# Designing a nanobody against endonuclease YncB

The target is endonuclease YncB (thermonuclease family) from Bartonella choladocola: MLCNHKFISSLIISSLALTCAGYAESNAESKTENAIKEENYQAIIEYMDKGKITDRRVYNSSVPYKSGTGISISLPDTQLILYGISSCPSDVLINAYVFKGPCSNAARQYLDTELSISHKLTCRAYLSQANQPYQSVTCQTQSWLLGTEITHNLEDLLVRTGTAYVTRNDKGELLRQDLASSENQARAKKTIIWSPEAAEAWGK

The starting nanobody, numbered sequentially rather than by an antibody scheme, is: QVQLVESGGALVQPGGSLRLSCAASGFILALGLGRWYRQAPGKEREWVAGMIIYDDITSYEDSVKGRFTISRDDARNTVYLQMNSLKPEDTAVYYCNVRTVNNYWGQGTQVTVSS

Computed backbone of the complex, before any changes:
Amino acid sequence: MLCNHKFISSLIISSLALTCAGYAESNAESKTENAIKEENYQAIIEYMDKGKITDRRVYNSSVPYKSGTGISISLPDTQLILYGISSCPSDVLINAYVFKGPCSNAARQYLDTELSISHKLTCRAYLSQANQPYQSVTCQTQSWLLGTEITHNLEDLLVRTGTAYVTRNDKGELLRQDLASSENQARAKKTIIWSPEAAEAWGK
Amino acid sequence: QVQLVESGGALVQPGGSLRLSCAASGFILALGLGRWYRQAPGKEREWVAGMIIYDDITSYEDSVKGRFTISRDDARNTVYLQMNSLKPEDTAVYYCNVRTVNNYWGQGTQVTVSS
């Protein structure tokens, strides 16, 4: 598996390393239906310093964690902001399939859905983010598909669905080059923020 | 108003094939879990096949692996179960399930495999 180290190498390495390593305990004998583990949701923040995980914060809940915005996740004492992606503006209206209304509502629905089916959310942040009311993170979700544990890179998923786009810096460069292919796919499918109505409204 | 409607259940001979359909209305099959369950008379409902809807990752119960295929069609907002090499023990009511923030079920479609 190819791991990309170009941008914010600690955070991106952490995200890709979580994906590449896929190193988690096996929970393969876990549940048949949703009853299991929809009642036990875990979120973990792994804090990175000098390329190493040096601390962890663990959260447990009997209900799914919820979005704050289309690119943020609310925890009891902090907001996790997904690094290098941006949500569509709330004043952009879409009429795409069954979504009608502010583009930001679709983005929140997609993030809430992924959180609701995922028993585990693992995010990485620089250690300097610890104890801040807002923390910049990259995240993975893990869900059970019939005894098989499936991992998603969360920012990649949101970009592929067309509910988020890759942020550009002042020089017009993508903050997350590793997500460029996923954004191009969403653009080609004209999904959500890339639909003709939405793209026209905010200039693509 | 969300609705899942299954169709395609029939009486078939052993070795035959059927394709079940699960059409969603009132929401987009864009994210979440698509699943098929079955319930034979006198038995508990059991999982058969599932997929992560967005990225087409699939998983199957061992007894149907290689014979059944779950898939989706975005244009029709539909999840399918292709069932090949059907056996009498596949006889059941088949239920479609879609999990998003809510857990939606269809009413079931009868599949009967007998000579």
């Amino acid at each position: 598996m190819l791991c990309n180290h170009k941008f914010i190498s600690s955070l991106i390495i952490s995200s890709l390393a979580l994906t590449c390593a896929g190193y988690a305990e096996s929970n393969a004998e876990s549940k048949t239906e949703n009853a299991i583990k929809e009642e036990n949701y875990q979120a973990i923040i792994e804090y990175m310093d000098k390329g190493k995980i040096t601390d962890r914060r663990v959260y447990n809940s009997s209900v799914p964690y919820k979005s704050g915005t289309g690119i943020s996740i609310s925890l009891p004492d902090t907001q996790l902001i997904l690094y290098g992606i941006s949500s569509c503006p709330s004043d952009v209206l879409i009429n795409a399939y069954v979504f009608k209304g502010p583009c930001s509502n679709a983005a929140r629905q997609y993030l809430d859905t992924e959180l609701s089916i995922s028993h585990k959310l693992t995010c990485r942040a620089y250690l300097s983010q610890a104890n801040q009311p807002y923390q910049s993170v990259t995240c993975q979700t893990q869900s059970w598909l019939l005894g098989t544990e499936i991992t998603h890179n969360l920012e990649d998923l949101l970009v592929r669905t067309g509910t988020a786009y890759v942020t550009r810096n002042d020089k017009g460069e993508l903050l997350r080059q590793d997500l460029a292919s996923s954004e191009n796919q969403a653009r080609a499918k004209k999904t959500i923020i890339w639909s003709p109505e939405a793209a026209e409204a905010w200039g693509k | 108003q969300v609705q899942l409607v299954e169709s395609g259940g029939a009486l078939v001979q052993p070795g035959g094939s059927l394709r079940l359909s699960c059409a969603a209305s009132g929401f987009i099959l864009a994210l979440g879990l698509g699943r098929w369950y079955r319930q034979a008379p006198g038995k508990e409902r059991e999982w058969v096949a599932g997929m992560i809807i967005y990225d087409d990752i699939t998983s199957y119960e061992d007894s149907v692996k290689g014979r059944f295929t779950i898939s989706r069609d975005d244009a029709r907002n539909t999840v399918y179960l292709q069932m090949n090499s059907l056996k009498p023990e596949d006889t059941a009511v088949y239920y479609c399930n879609v999990r998003t923030v809510n857990n939606y079920w269809g009413q079931g479609t009868q599949v009967t495999v007998s000579s």

All structures and binding effects here are a model's presumably reasonable guesses, not measurements.

## 1. Leu33Lys and Ile52Val

The binder's Leu33 (CDR1) rests against target Ile117, and its Ile52 (CDR2) against Ile150. What do lysine and valine do there?

Prediction: The variant is about as likely to bind, by the model, so the starting design remains the template. Both contacts survive, and Lys33 adds a hydrogen bond to the target's Trp144 backbone. Lysine's long hydrocarbon stem probably stands in for leucine.

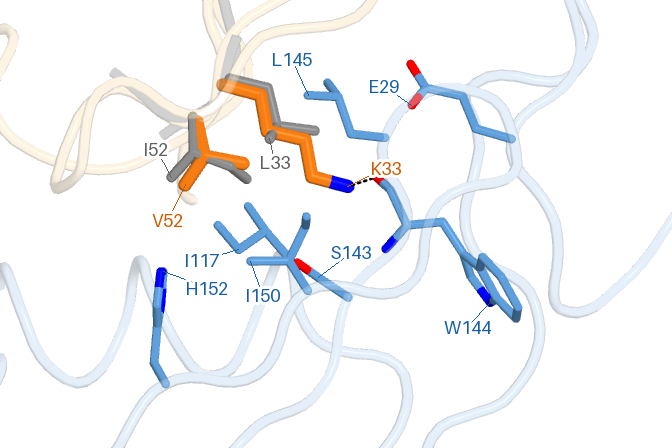
Leu33Lys and Ile52Val near Ile117, Trp144 and Ile150, with old side chains gray, new ones orange and target residues blue. In every panel, a dashed line is a polar contact in that particular model; the text goes by what most predictions agree on, which may be fewer bonds.

## 2. Arg35Ala and Ser59Thr

Binder Arg35 (CDR1) has no steady partner, while Ser59 (CDR2) lies against target Leu145 and Leu146. How do these changes fare?

Prediction: The pair is expected to hurt. Thr59 keeps both leucines and Ala35 finds no partner, but the binder moves, losing contacts with target Tyr110, Leu157 and Arg160. The local contacts do not explain why.

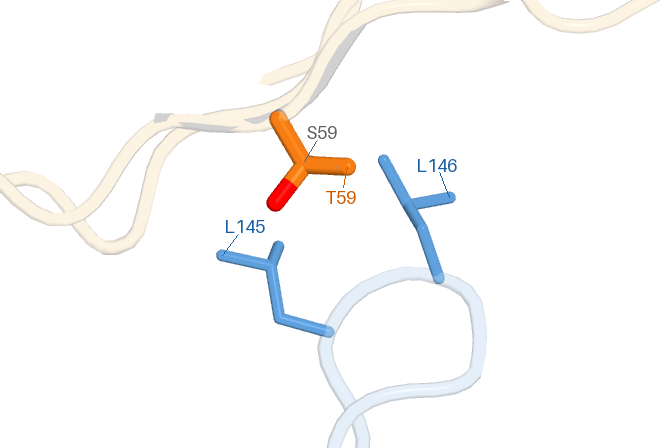
Ser59Thr beside target Leu145 and Leu146.

## 3. Gly50Trp and Ile57Met

In the binder's CDR2, Gly50 grazes target Leu145 and Leu146, and Ile57 meets Ile150. What follows from tryptophan and methionine?

Prediction: Binding is predicted to be much weaker, and the model cannot place the variant with confidence. There may be no room for tryptophan where glycine sat, though methionine could share the blame.

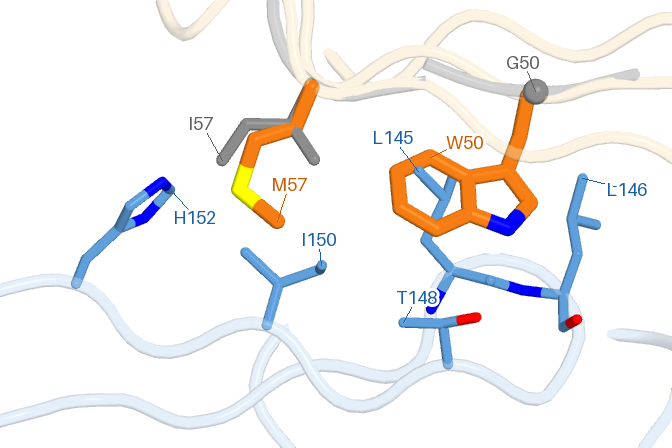
Gly50Trp and Ile57Met, laid onto the earlier pose, near target Leu145, Leu146 and Ile150.

## 4. Leu33Trp and Thr58Trp

Binder Leu33 touches target Ile117, and Thr58 (CDR2) only brushes Leu145. What if both become tryptophan?

Prediction: This variant is less likely to bind, by the model. Trp33 spreads across target Ile117, Ser143, Trp144 and Leu145, while Trp58 stays marginal. Binder Ala30 and Leu31 lose helix contacts, so the added bulk may displace CDR1.

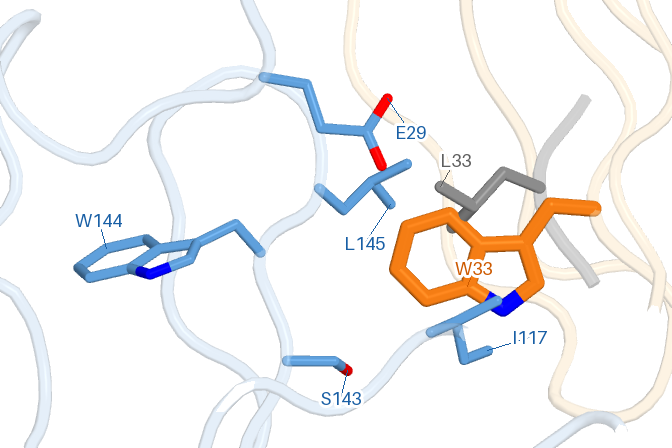
Leu33Trp among target Ile117, Ser143, Trp144 and Leu145.

## 5. Ile28Trp and Asp55Leu

Binder Ile28 (CDR1) sits against target Tyr97, Val98 and Phe99, and Asp55 (CDR2) hydrogen-bonds to His152. How do tryptophan and leucine compare?

Prediction: They are expected to hurt. Trp28 trades target Tyr97 for Ile192. Leu55 touches His152 and Leu157, but its side chain cannot hydrogen-bond, which may be part of the cost.

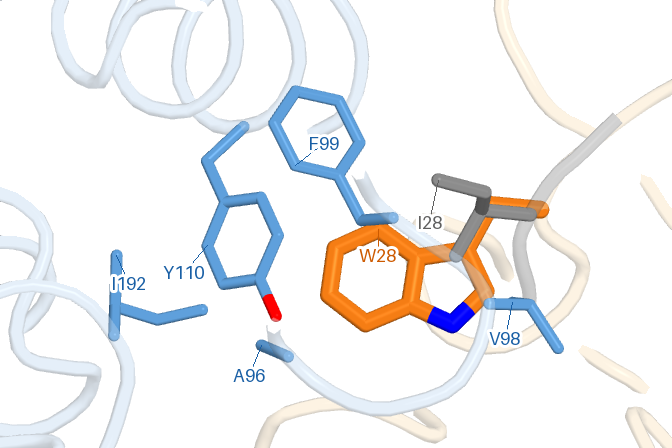
Ile28Trp near target Val98, Phe99 and Ile192.

## 6. Leu31Asn and Ile52Val

Binder Leu31 (CDR1) lies against target Tyr110, Thr113 and Leu157, and Ile52 against Ile150. What happens with asparagine and valine?

Prediction: The variant is predicted to bind more tightly and becomes the template. Asn31 stays against Tyr110 and Thr113 and hydrogen-bonds to the Tyr110 backbone, while Val52 keeps Ile150. The binder resettles, with Ser59 bonding to the backbone of target Leu145 and Leu146. Since Val52 also appears in the neutral first variant, a less bulky residue at 31 is the likelier cause, though it is not tested alone.

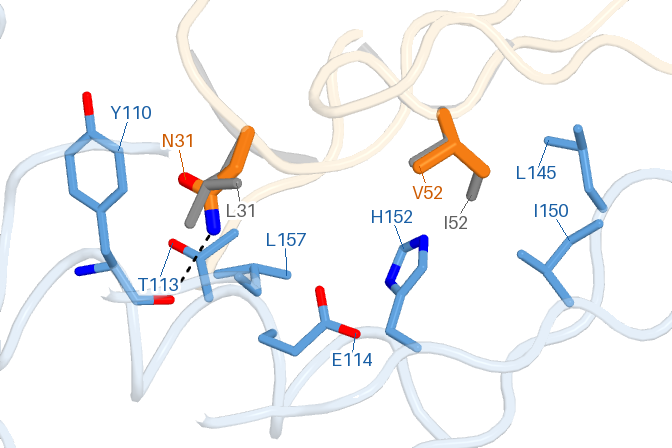
Leu31Asn and Ile52Val near target Tyr110, Thr113 and Ile150.

## 7. Met51Leu and Arg99Tyr

Binder Met51 (CDR2) skims target Leu145, and Arg99 (CDR3) hydrogen-bonds to Tyr41 and the Ser116 backbone. What do these changes bring?

Prediction: By the model, binding becomes less likely. Leu51 remains peripheral. Tyr99 keeps the Ser116 bond and meets target Ile117, but loses Tyr41 as the binder shifts. A rigid ring probably cannot copy arginine's flexible reach.

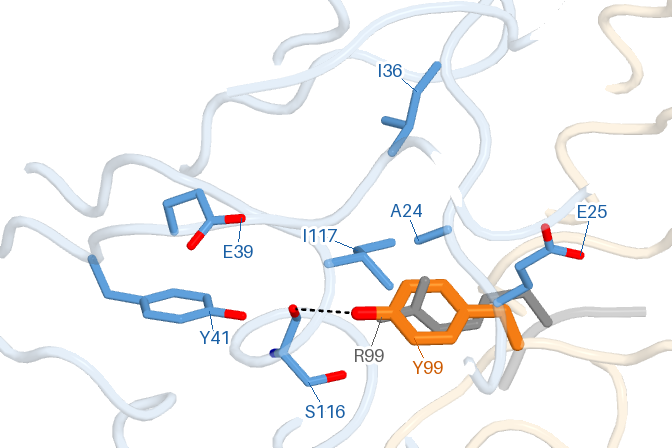
Arg99Tyr near target Tyr41, Ser116 and Ile117.

## 8. Thr58Val and Arg99Glu

Binder Thr58 hardly reaches target Leu145, while Arg99 links Tyr41 and Ser116. What is the effect of valine and a reversed charge?

Prediction: The pair is expected to hurt badly. Val58 stays marginal. Glu99 forms a salt bridge with target Lys37 and touches Ile117, but both of arginine's bonds disappear, plausibly because glutamate's side chain cannot donate them. Binder Ser59 also loses its bonds to the target backbone.

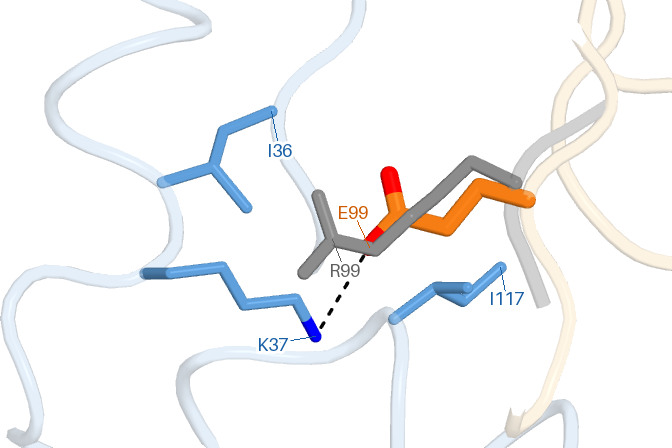
Arg99Glu near target Ile36, Lys37 and Ile117.

## 9. Arg35His and Ser59His

In this template, binder Arg35 forms a salt bridge with target Glu33, and Ser59 hydrogen-bonds to Thr148 and the Leu145 and Leu146 backbone. How does histidine do at both?

Prediction: Much weaker binding is predicted. His35, shorter and mostly uncharged, loses the salt bridge. His59 keeps the Thr148 bond but not the backbone bonds, and its ring may crowd this edge of the target as the binder moves.

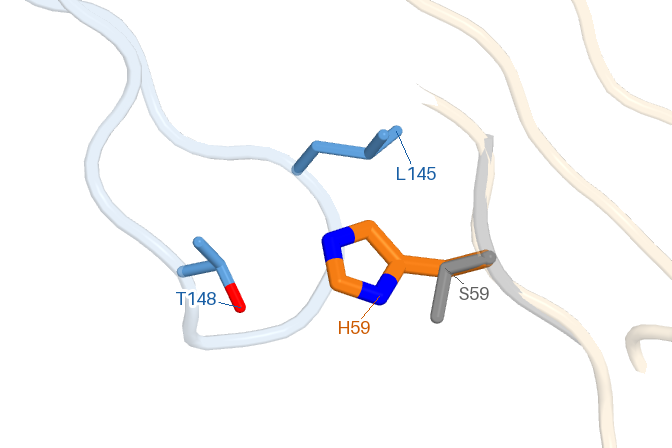
Ser59His beside target Leu145 and Thr148.

## 10. Ala30Ser and Asn31Gly

Binder Ala30 (CDR1) touches target Tyr110, while Asn31 bonds to that residue's backbone and meets Thr113. What do serine and glycine do?

Prediction: Little difference is expected, and the template stays. Gly31 scarcely reaches Thr113, but the binder adjusts and the backbone of its Ser30 now bonds to Tyr110. That may compensate, or being small may matter more at 31 than asparagine's bond.

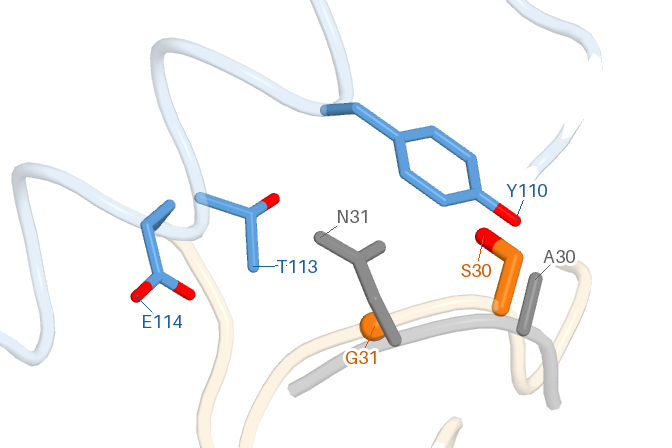
Ala30Ser and Asn31Gly near target Tyr110 and Thr113.

## 11. Leu33Asn and Ser59Thr

Binder Leu33 covers target Ile117, and Ser59 bonds to Thr148 and the nearby backbone. How do asparagine and threonine fare?

Prediction: The variant is predicted to bind more weakly, despite new framework contacts with target Lys31 and Glu33. Asn33 leaves Ile117 for Leu145, perhaps lacking the hydrocarbon length of leucine or lysine. Thr59 keeps the Thr148 bond but loses the backbone bonds.

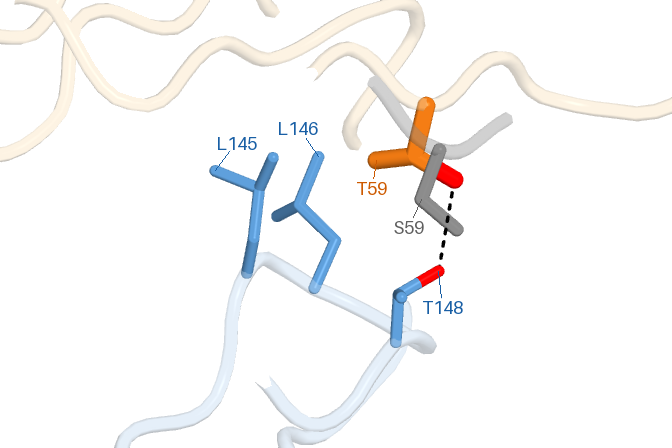
Ser59Thr near target Leu145, Leu146 and Thr148.

## 12. Ile28Thr and Tyr54Phe

Binder Ile28 now touches target Val98, and Tyr54 (CDR2) lies against His152, Leu157, Arg160 and Thr161. What follows from threonine and phenylalanine?

Prediction: These changes are expected to help, and the variant becomes the template. Thr28 keeps Val98, and Phe54 keeps all but His152. Ser59 gives up its bonds to the target backbone, while the binder's framework Tyr37 and Arg45 gain hydrogen bonds to target Glu29 and Glu33. The gain may come from this repositioning, and neither change can be credited alone.

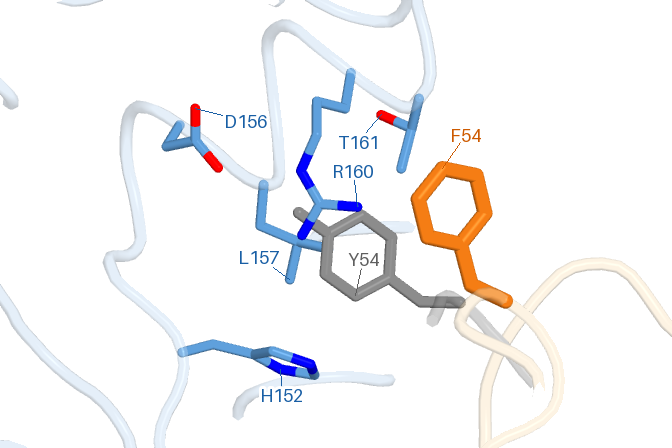
Tyr54Phe near target His152, Leu157, Arg160 and Thr161.

## 13. Ala30Gly and Asn102Arg

Binder Ala30 rests on target Tyr110, and Asn102 (CDR3) has no lasting contact. What do glycine and arginine change?

Prediction: By the model, binding is about equally likely, so the template stays. Gly30 only grazes Tyr110, Arg102 finds no partner, and binder Glu46 loses its salt bridge to target Lys31. Alanine's methyl group seems to contribute little.

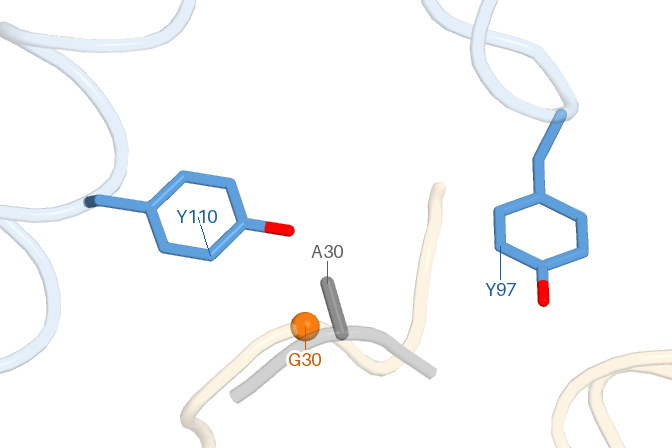
Ala30Gly near target Tyr97 and Tyr110.

## 14. Ala30Trp and Val101Leu

Binder Ala30 meets target Tyr110, and Val101 (CDR3) meets Asp112. What happens when both grow?

Prediction: The pair is expected to hurt. Trp30 reaches a broad target patch including Val98, Gln109, Tyr110 and Ile192, and Leu101 adds Thr113. However, binder Asn31 loses its Tyr110 bond and Thr100 leaves Thr113, suggesting that the larger residues unseat their neighbors.

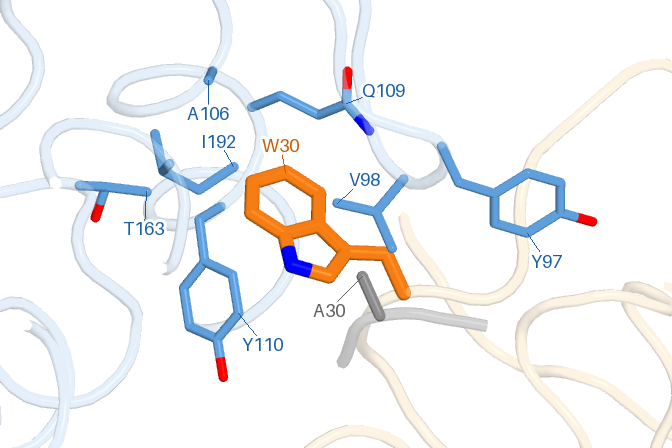
Ala30Trp among target Val98, Gln109, Tyr110 and Ile192.

## 15. Asp55Ala and Ile57Pro

Binder Asp55 hydrogen-bonds to target His152 and forms a salt bridge with Arg160, while Ile57 touches Ile150. How do alanine and proline compare?

Prediction: The variant is far less likely to bind, by the model. Ala55 loses both polar interactions. Pro57 still meets Ile150 but may distort the CDR2 backbone, so either change could be responsible.

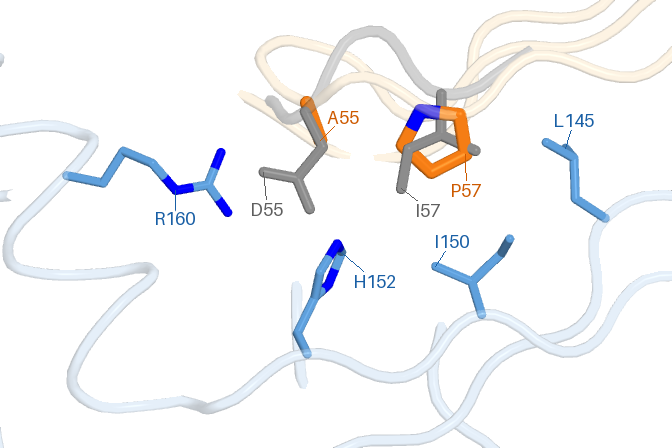
Asp55Ala and Ile57Pro near target Ile150, His152 and Arg160.

## 16. Ala30Gly and Phe54Tyr

Binder Ala30 touches target Tyr110, and Phe54 lies across Leu157, Arg160 and Thr161. What do glycine and a restored hydroxyl do?

Prediction: The variant is predicted to bind about as tightly, leaving the template in place. Gly30 again makes little contact, and Tyr54 has the same partners as phenylalanine. Either ring appears to suit, which points tentatively to Thr28 as the source of the gain in variant 12.

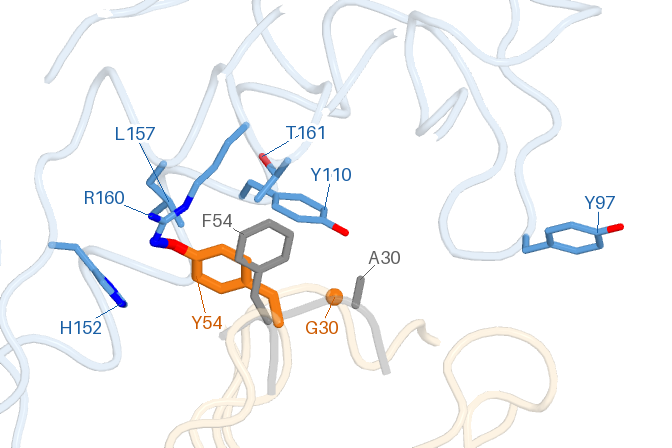
Ala30Gly and Phe54Tyr near target Tyr110, Leu157, Arg160 and Thr161.

## 17. Phe54Leu and Thr100Leu

Binder Phe54 spans target Leu157, Arg160 and Thr161, and Thr100 (CDR3) touches Thr113. What if both become leucine?

Prediction: Weaker binding is predicted. Leu100 keeps Thr113 and its backbone bonds to target Ser116, but Leu54 loses Thr161, and binder Thr28 and Arg45 lose their contacts. A flat ring may cover this helix better than leucine does.

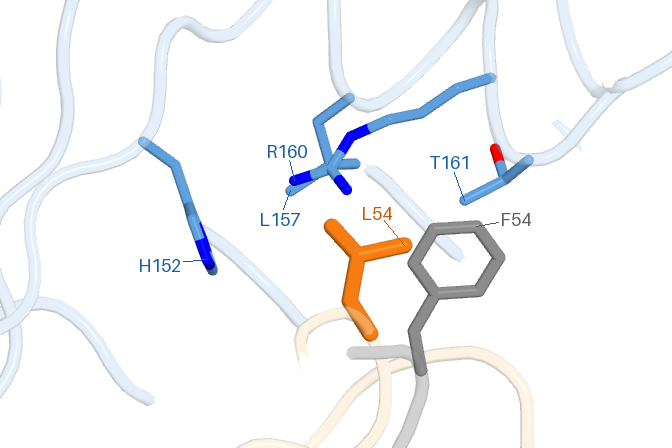
Phe54Leu near target Leu157, Arg160 and Thr161.

## 18. Ala30Ile and Arg99Trp

Binder Ala30 sits on target Tyr110, and Arg99 bonds to Tyr41 and the Ser116 backbone. How do isoleucine and tryptophan fare?

Prediction: They are expected to hurt greatly. Ile30 adds contacts with target Val98 and Gln109 and a backbone bond to Tyr110. Trp99 lies against Ile36, Ser116 and Ile117 but makes neither of arginine's bonds, and framework contacts also fall away. Extra nonpolar contact apparently cannot repay those losses.

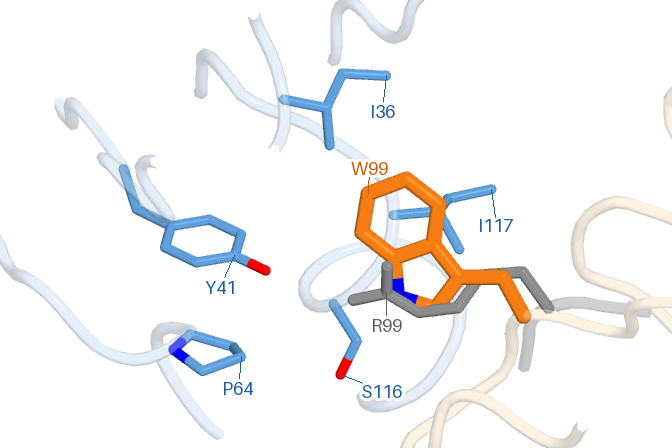
Arg99Trp near target Ile36, Tyr41, Ser116 and Ile117.

## What this target wants from a binder

The best design is variant 12, carrying Ile28Thr, Leu31Asn, Ile52Val and Tyr54Phe. It is predicted to bind much more tightly than the starting nanobody, with a confidently modelled interface.

Its sequence is: QVQLVESGGALVQPGGSLRLSCAASGFTLANGLGRWYRQAPGKEREWVAGMVIFDDITSYEDSVKGRFTISRDDARNTVYLQMNSLKPEDTAVYYCNVRTVNNYWGQGTQVTVSS

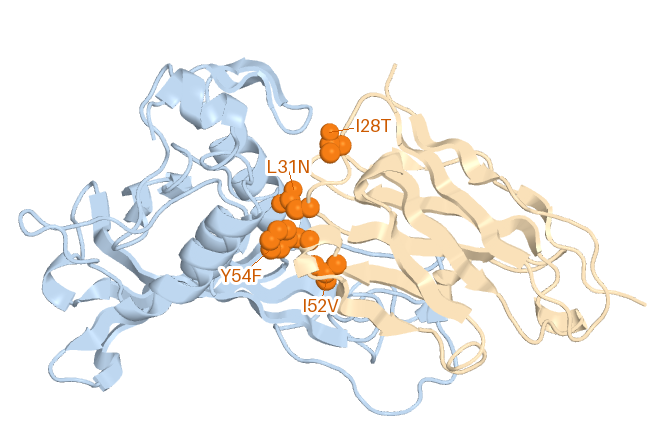
The final complex, with the target pale blue, the binder pale orange and side chains that differ from the start as orange spheres.

Because every variant pairs two changes, preferences at single positions are inferences. In CDR1, the predictions favor compact residues: threonine at 28 against target Val98, and small side chains at 30 and 31 beside Tyr110. Position 33 suits leucine or lysine, whose hydrocarbon reaches Ile117.

In CDR2, they favor valine or isoleucine at 52 and isoleucine at 57 against target Ile150, an aromatic ring at 54 over Leu157, Arg160 and Thr161, aspartate at 55 for His152 and Arg160, and serine at 59 near Thr148. In CDR3, arginine is favored at 99, as every replacement tried loses the bond to target Tyr41 and belongs to a variant predicted to bind more weakly.

The binder's Arg35, Tyr37, residues 44 to 47 and Glu61 hold the target loop from Glu29 to Asn34, largely through hydrogen bonds and salt bridges. They look worth keeping, although only Arg35 is varied.

The predictions argue against bulk at binder positions 28, 30, 33, 50 and 59, against proline at 57, and against trading the polar interactions of Asp55 or Arg99 for more hydrophobic contact.